A tryptophan sits on a loop at one edge of this binding site, near strands that carry methionine, isoleucine and leucine side chains. This largely greasy surface belongs to a DUF2171 domain-containing protein from Microvirga aerilata, and the binder facing it is a 122-residue nanobody.

Target sequence: MHQLQDIHPNMDVFSSDNRRVGVVSQVMGSILLLNCETGNHLPTAIPLAWVVEVDGLVRLAKSGASLHWLTS

Starting nanobody: EVQLQASGGGFVQPGGSLRLSCAASGSLSSVLAIGWFRQAPGKEREFVSAIANDPSGNSYYADSVKGRFTISRDNSKNTVYLQMNSLRAEDTATYYCAPIRPGGYGTRYNYWGQGTQVTVSS

Here is the predicted structure of the unmutated complex.
Amino acid sequence: MHQLQDIHPNMDVFSSDNRRVGVVSQVMGSILLLNCETGNHLPTAIPLAWVVEVDGLVRLAKSGASLHWLTS
Amino acid sequence: EVQLQASGGGFVQPGGSLRLSCAASGSLSSVLAIGWFRQAPGKEREFVSAIANDPSGNSYYADSVKGRFTISRDNSKNTVYLQMNSLRAEDTATYYCAPIRPGGYGTRYNYWGQGTQVTVSS
Repeated sequence: MHQLQDIHPNMDVFSSDNRRVGVVSQVMGSILLLNCETGNHLPTAIPLAWVVEVDGLVRLAKSGASLHWLTS
Repeated sequence: EVQLQASGGGFVQPGGSLRLSCAASGSLSSVLAIGWFRQAPGKEREFVSAIANDPSGNSYYADSVKGRFTISRDNSKNTVYLQMNSLRAEDTATYYCAPIRPGGYGTRYNYWGQGTQVTVSS
């Protein structure tokens, strides 16, 4: 079993520089749906390939600055 | 750009069933899936179910609805359905359908549309 398949709803998602990106809503095949916790914008999805580690939380290979546009 | 309109809500007793409809108009370009979400008063919106926008038509469900809800698609009518069975009081919420897109895409003009109210009460 790969660590990437241990991703579950409500796990926190962090950038490579430890900024909180969001919370897992659902794993959908090769994409990871995030909760839309900010405002009334529609939910967003990110490629599961960006995930580098799962250890009670999800860590991405991208820095917070490079991910900022994902939620706005 | 795609427009999605949810409908089919209503008043139902516990154990009952409803079928919600999500009619799509416009382009589904870059849409990865069409999803159902719900929001009860005082709570955050939560994921309910989604169906992939590709020939595979893979379906996904939140744990709280697995075995009770079924998502389906009628390509001839460009409509996605959510069949809700064995309804419980906890399913009471406004239900929304929405496109699921890659992050950052279409952000400013893609707000939640009108939802449809589902009320489960004895």

Every structure and binding outcome here is a computer prediction, with nothing measured at the bench. Residues are numbered sequentially along each chain, not by an antibody scheme.

At the start, the nanobody's framework residues Phe37, Phe47, Tyr60 and Trp112 lie against the target around Met28, Leu33 and Pro43, while its CDR3 loop forms backbone hydrogen bonds with target Ala45. Each design makes substitutions in the template, the best nanobody so far, and is judged against it.

Are Ala33→Phe, Arg101→Leu and Gly103→Lys a help, a hindrance or neither for binding?

Prediction: A help, and this design becomes the template. Where alanine only grazes target Met28, Phe33 rests against both Met28 and Ile31, natural partners for an aromatic ring. Lys103 keeps the backbone bond to target Ala45, adds another to Trp69, and lays its long side chain against Thr44, Ile46 and Leu67. Leu101 keeps its backbone bond, and binder Leu32 and Pro102 now reach target Trp69. Broader hydrophobic contact plausibly explains the gain, though no single substitution can claim it.

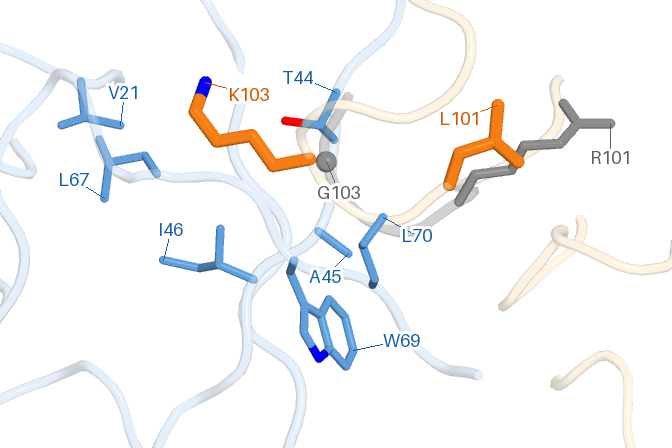
Gly103→Lys and Arg101→Leu, with old side chains gray, new ones orange, and target residues including Ala45, Ile46 and Trp69 blue. The close-ups each come from a single predicted structure, whose polar contacts are dashed; some don't hold up in repeat predictions, and the text doesn't count them.

Are Phe33→Thr, Ile100→Phe, Leu101→Arg and Pro102→Val likely to strengthen binding?

Prediction: No, they probably weaken it greatly. No reliable pose emerges, so the new contacts are unknown. The substitutions replace side chains that cover target Met28, Ile31, Leu33 and Trp69, which may disturb too much packing at once.

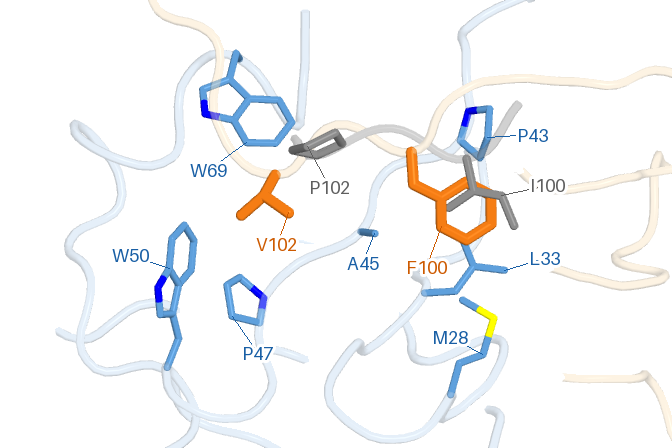
Ile100→Phe and Pro102→Val, with target residues including Leu33, Pro43 and Trp69.

Could Ser30→Gly, Leu32→Val, Leu101→Pro and Lys103→Phe cost the binder some of its grip?

Prediction: Yes, the grip loosens. The shorter Val32 touches target Ala45 instead of Trp69. Phe103 finds greasy partners in target Val21, Ile46 and Leu67 but lacks the backbone bond to Trp69. Pro101 still bonds to target Ala45, and position 30 stays off the interface, so letting go of the tryptophan is a plausible cause.

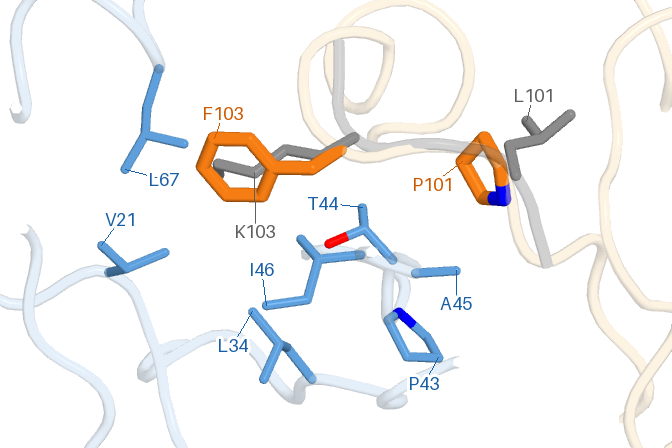
Lys103→Phe and Leu101→Pro, with target residues including Val21, Thr44, Ile46 and Leu67.

Do Phe33→Pro, Pro102→Asp, Asn110→His and Tyr111→Ala make the nanobody bind better?

Prediction: No, it binds far worse. The complex is too uncertain to read. In the template, Phe33 covers target Met28 and Ile31, and Tyr111 meets target Asn40 and His41. Removing both rings while putting a charge where Pro102 meets target Trp69 could each contribute.

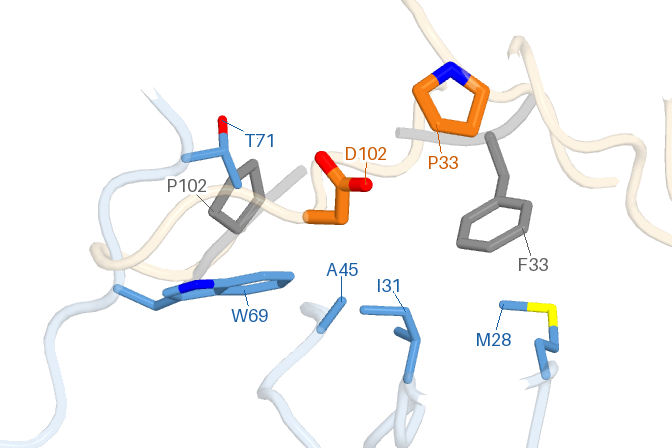
Pro102→Asp and Phe33→Pro laid onto the template's pose, with target Met28, Ile31, Trp69 and Thr71.

Do Phe33→Leu, Tyr105→Asn and Tyr111→Arg damage the interface?

Prediction: Yes, binding likely suffers. Leucine at binder position 33 reaches target Met28 but not Ile31, Asn105 gives up the tyrosine's contact with target Leu70, and Arg111 only brushes target Asn40 and Leu42. Binder Lys103 also loses its bond to target Ala45. Each replacement seems to cover less surface than the ring it displaces.

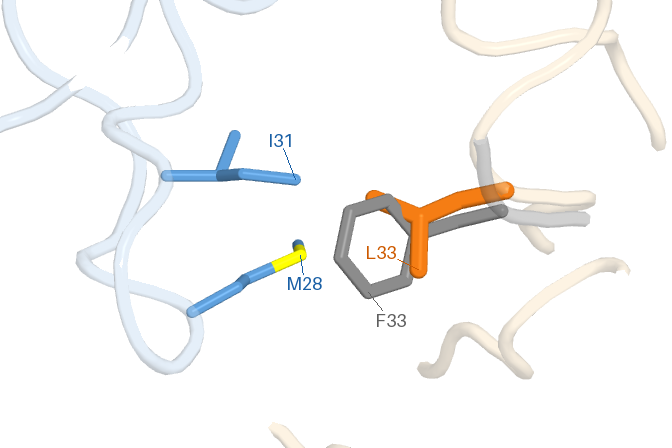
Phe33→Leu beside target Met28 and Ile31.

Would Gly106→Pro and Asn110→Ala strengthen the binder's grip?

Prediction: Yes, they strengthen binding, and both join the template. The contacts do not explain why: position 106 has no lasting contact before or after, and Ala110 makes the same backbone bond to target Leu42 as asparagine. Proline restricts a backbone far more than glycine does, so it may steady CDR3, but its effect cannot be separated from the alanine's.

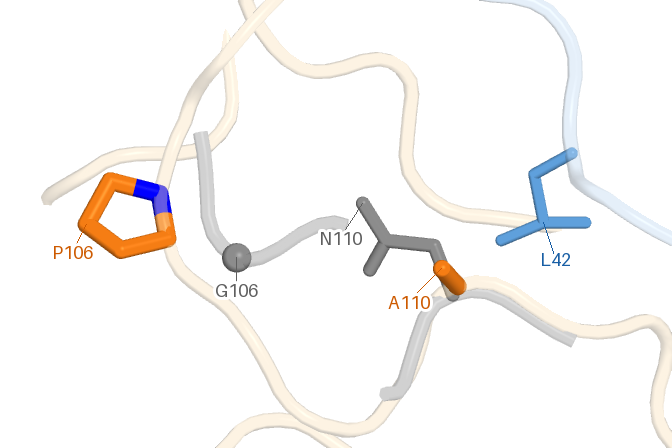
Asn110→Ala and Gly106→Pro, with target Leu42.

What is the verdict on Lys103→Thr with Ala110→Gln: help, hindrance or neither?

Prediction: A hindrance. Thr103 hydrogen-bonds to target Ala45 and touches Ile46, Pro47, Trp50 and Trp69, while Gln110 adds packing against target Leu42. Yet lysine's backbone bond to target Trp69 is gone, along with its contacts to Thr44 and Leu67. Those particular interactions may be worth more than the new ones.

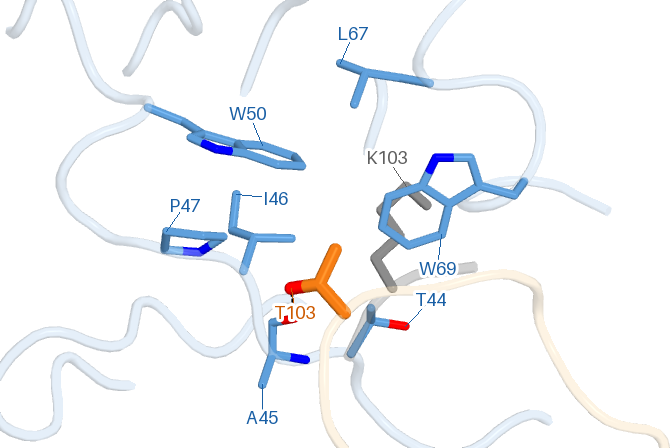
Lys103→Thr, with target residues including Ala45, Ile46, Trp50 and Trp69.

Is Leu32→Gln with Pro99→Val likely to improve binding?

Prediction: No, it probably weakens it sharply. The polar Gln32 lies against target Ile31 instead of Trp69, and Val99 loses proline's hold on target Leu42. The whole nanobody shifts, breaking the backbone bond from its Leu101 to target Ala45. One or both original residues may help set the docking position.

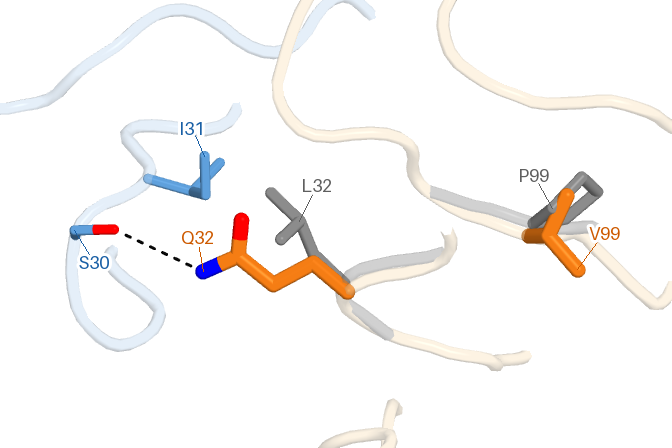
Leu32→Gln and Pro99→Val, with the template laid onto the new pose beside target Ser30 and Ile31.

Could Ala50→Val and Gly104→Leu loosen the binder's hold?

Prediction: Yes, by a lot. Both larger side chains turn glancing contacts into packing, Val50 against target Met28 and Leu104 against target Leu70 and Thr71. Meanwhile, binder Phe47 loses target Met28, and binder Leu32 and Pro102 lose target Trp69. The added bulk appears to displace contacts that already fit.

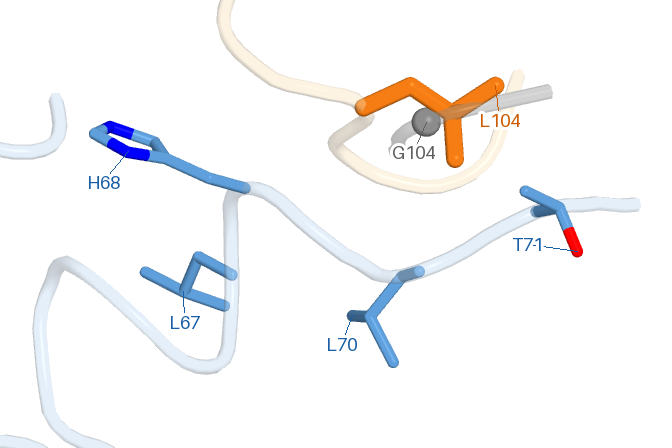
Gly104→Leu beside target Leu67, His68, Leu70 and Thr71.

Does the nanobody bind better with Leu32→Ile, Tyr109→Asp and Ala110→Tyr?

Prediction: No, it binds worse. Ile32 still meets target Trp69, which suggests the trouble lies in CDR3. There Asp109 makes no stable contact, Tyr110 loses the backbone bond to target Leu42, and the neighbouring Tyr111 comes away from target Asn40 and His41.

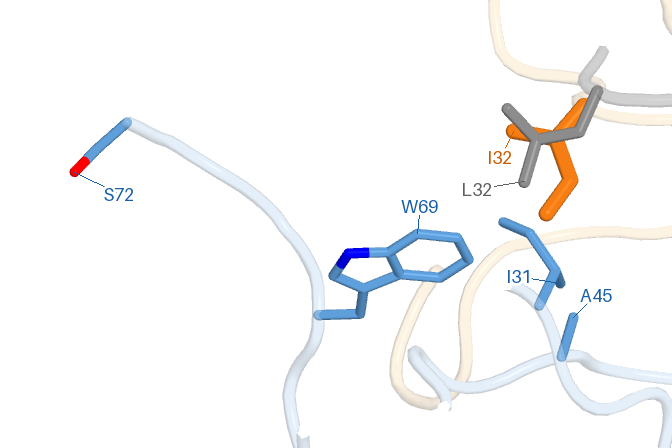
Leu32→Ile, with target Ile31, Ala45, Trp69 and Ser72.

Do Phe33→Trp, Ile100→Leu, Leu101→Phe and Tyr111→Trp harm the interface?

Prediction: Yes, binding likely suffers badly. The nanobody cannot be placed with confidence, so no culprit stands out. All the new side chains are hydrophobic, but three are larger, and the spaces beside target Met28 and Ile31, or Asn40 and His41, may not accept tryptophan.

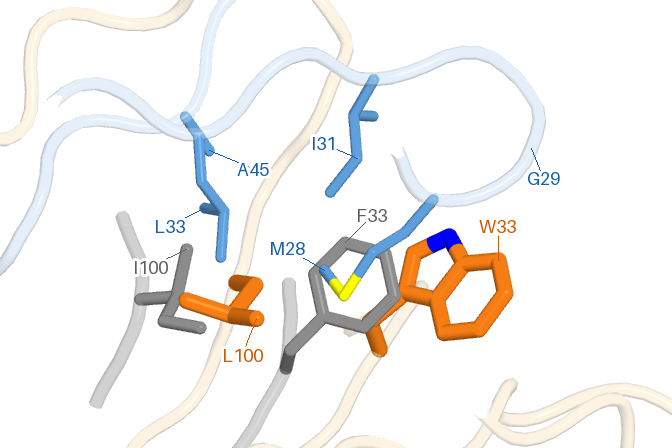
Phe33→Trp and Ile100→Leu, with target residues including Met28, Ile31 and Leu33.

Would Leu28→Thr, Ser29→Leu, Ser30→Gly and Leu101→Tyr tighten the nanobody's grip?

Prediction: Yes, binding strengthens, and this design is the new template. The contacts offer no explanation. The three CDR1 positions have no steady partner on the target before or after, and Tyr101 makes the same backbone bond to target Ala45 as leucine. A change in the loops' preferred shapes is possible, but that is conjecture.

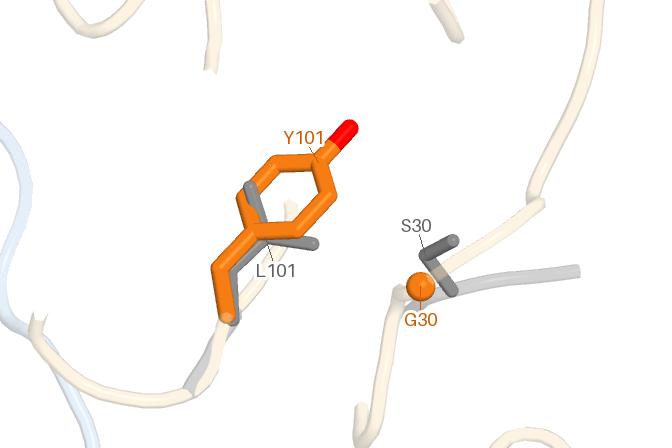
Leu101→Tyr and Ser30→Gly, with no target residue near enough to draw.

Do Phe33→Tyr, Gly104→Glu and Ala110→Ile help binding, hinder it or do neither?

Prediction: They hinder it severely. Tyr33 keeps target Met28 but loses Ile31, Glu104 finds no steady partner, and Ile110 touches target Leu42 without the backbone bond. Binder Leu32 and Pro102 both leave target Trp69. Binder Lys103 gains packing against target Trp50 and Trp69, apparently too little to compensate.

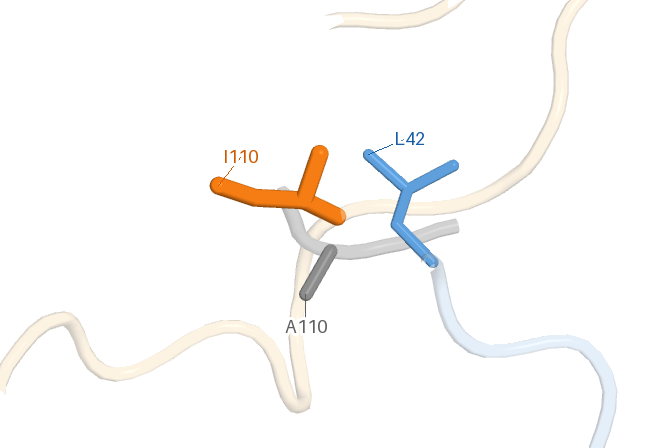
Ala110→Ile beside target Leu42.

Are Pro99→Gln and Gly104→Arg likely to make binding stronger?

Prediction: No, probably much weaker. Gln99 loses the contact with target Leu42, as valine does in that position. Arg104 merely skims target Trp69, where glycine skims His68, and binder Leu32 and Pro102 again part from the tryptophan. Long polar side chains may fit poorly where the loop uses compact residues.

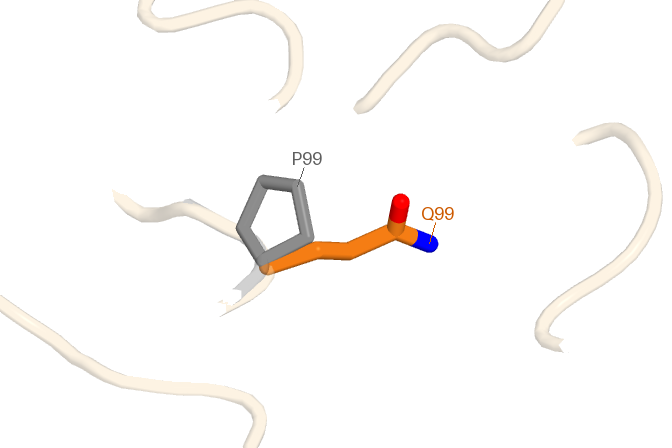
Pro99→Gln, with the template laid onto the new pose and no target residue near enough to draw.

Could Pro99→Leu and Ala110→Val cost the nanobody some grip?

Prediction: Yes, a great deal. Even the greasy Leu99 fails to hold target Leu42, suggesting that proline's shape matters more than hydrophobicity alone. Val110 trades the backbone bond to target Leu42 for contact with Thr44, and the nanobody settles into a different position.

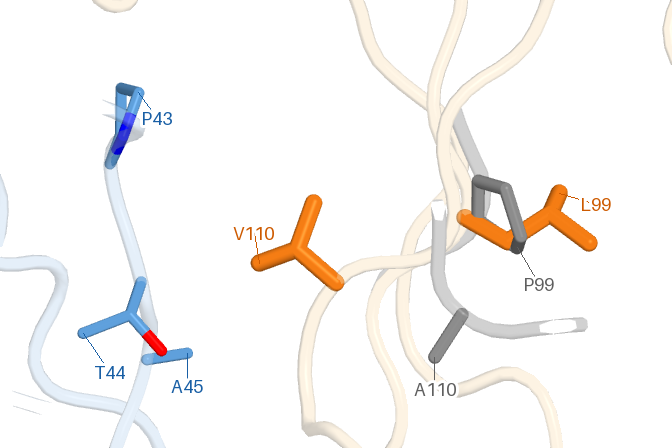
Ala110→Val and Pro99→Leu, with the template laid onto the new pose beside target Pro43, Thr44 and Ala45.

Do Phe33→Ile and Gly104→Phe make for better binding?

Prediction: No, binding is far worse. Ile33 reaches target Met28 but not Ile31. Phe104 settles against target Leu67, while binder Lys103 loses both that contact and its backbone bond to target Trp69. The new ring seems to compete with its own neighbour.

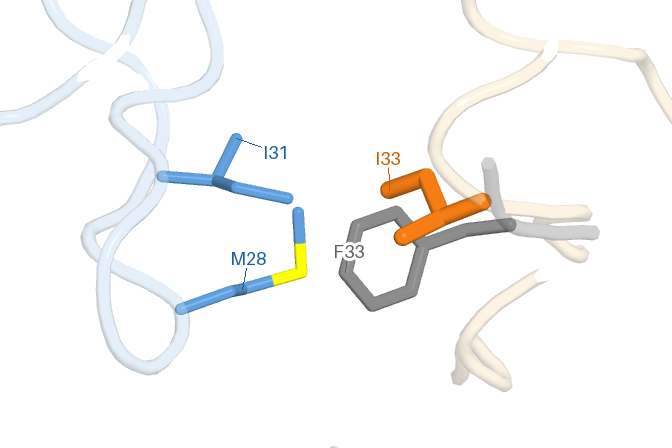
Phe33→Ile beside target Met28 and Ile31.

The best design overall is the template carrying Leu28→Thr, Ser29→Leu, Ser30→Gly, Ala33→Phe, Arg101→Tyr, Gly103→Lys, Gly106→Pro and Asn110→Ala. It is predicted to bind far better than the starting nanobody, with moderate confidence in the modelled interface.

Final sequence: EVQLQASGGGFVQPGGSLRLSCAASGSTLGVLFIGWFRQAPGKEREFVSAIANDPSGNSYYADSVKGRFTISRDNSKNTVYLQMNSLRAEDTATYYCAPIYPKGYPTRYAYWGQGTQVTVSS

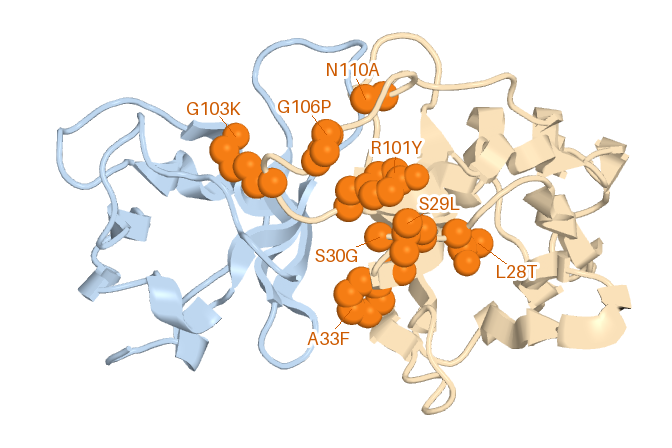
The final complex, with the target pale blue, the nanobody pale orange and side chains that differ from the start as orange spheres.

The predictions favor a binder that covers this target's hydrophobic side chains while pairing with its backbone. The framework aromatics Phe37, Phe47, Tyr60 and Trp112, never varied here, supply a broad base, joined by Ile100 on target Leu33 and Tyr111 on target Asn40 and His41. At binder position 33, phenylalanine is the only residue tried that is seen to span target Met28 and Ile31. Nonpolar Leu32 and Pro102 meet target Trp69, and the long Lys103 lies along target Ile46 and Leu67. Binder positions 101, 103 and 110 provide the backbone bonds to target Ala45, Trp69 and Leu42.

Around those contacts, the predictions favor compact residues in the binder: proline at 99, glycine at 104 and alanine at 110. Since substitutions always come in groups, each preference is an inference. The things to avoid appear to be replacing Pro99, adding bulk at 104, putting branched or aromatic side chains at 110, and gaining a new contact at the expense of a backbone bond or the hold on target Trp69.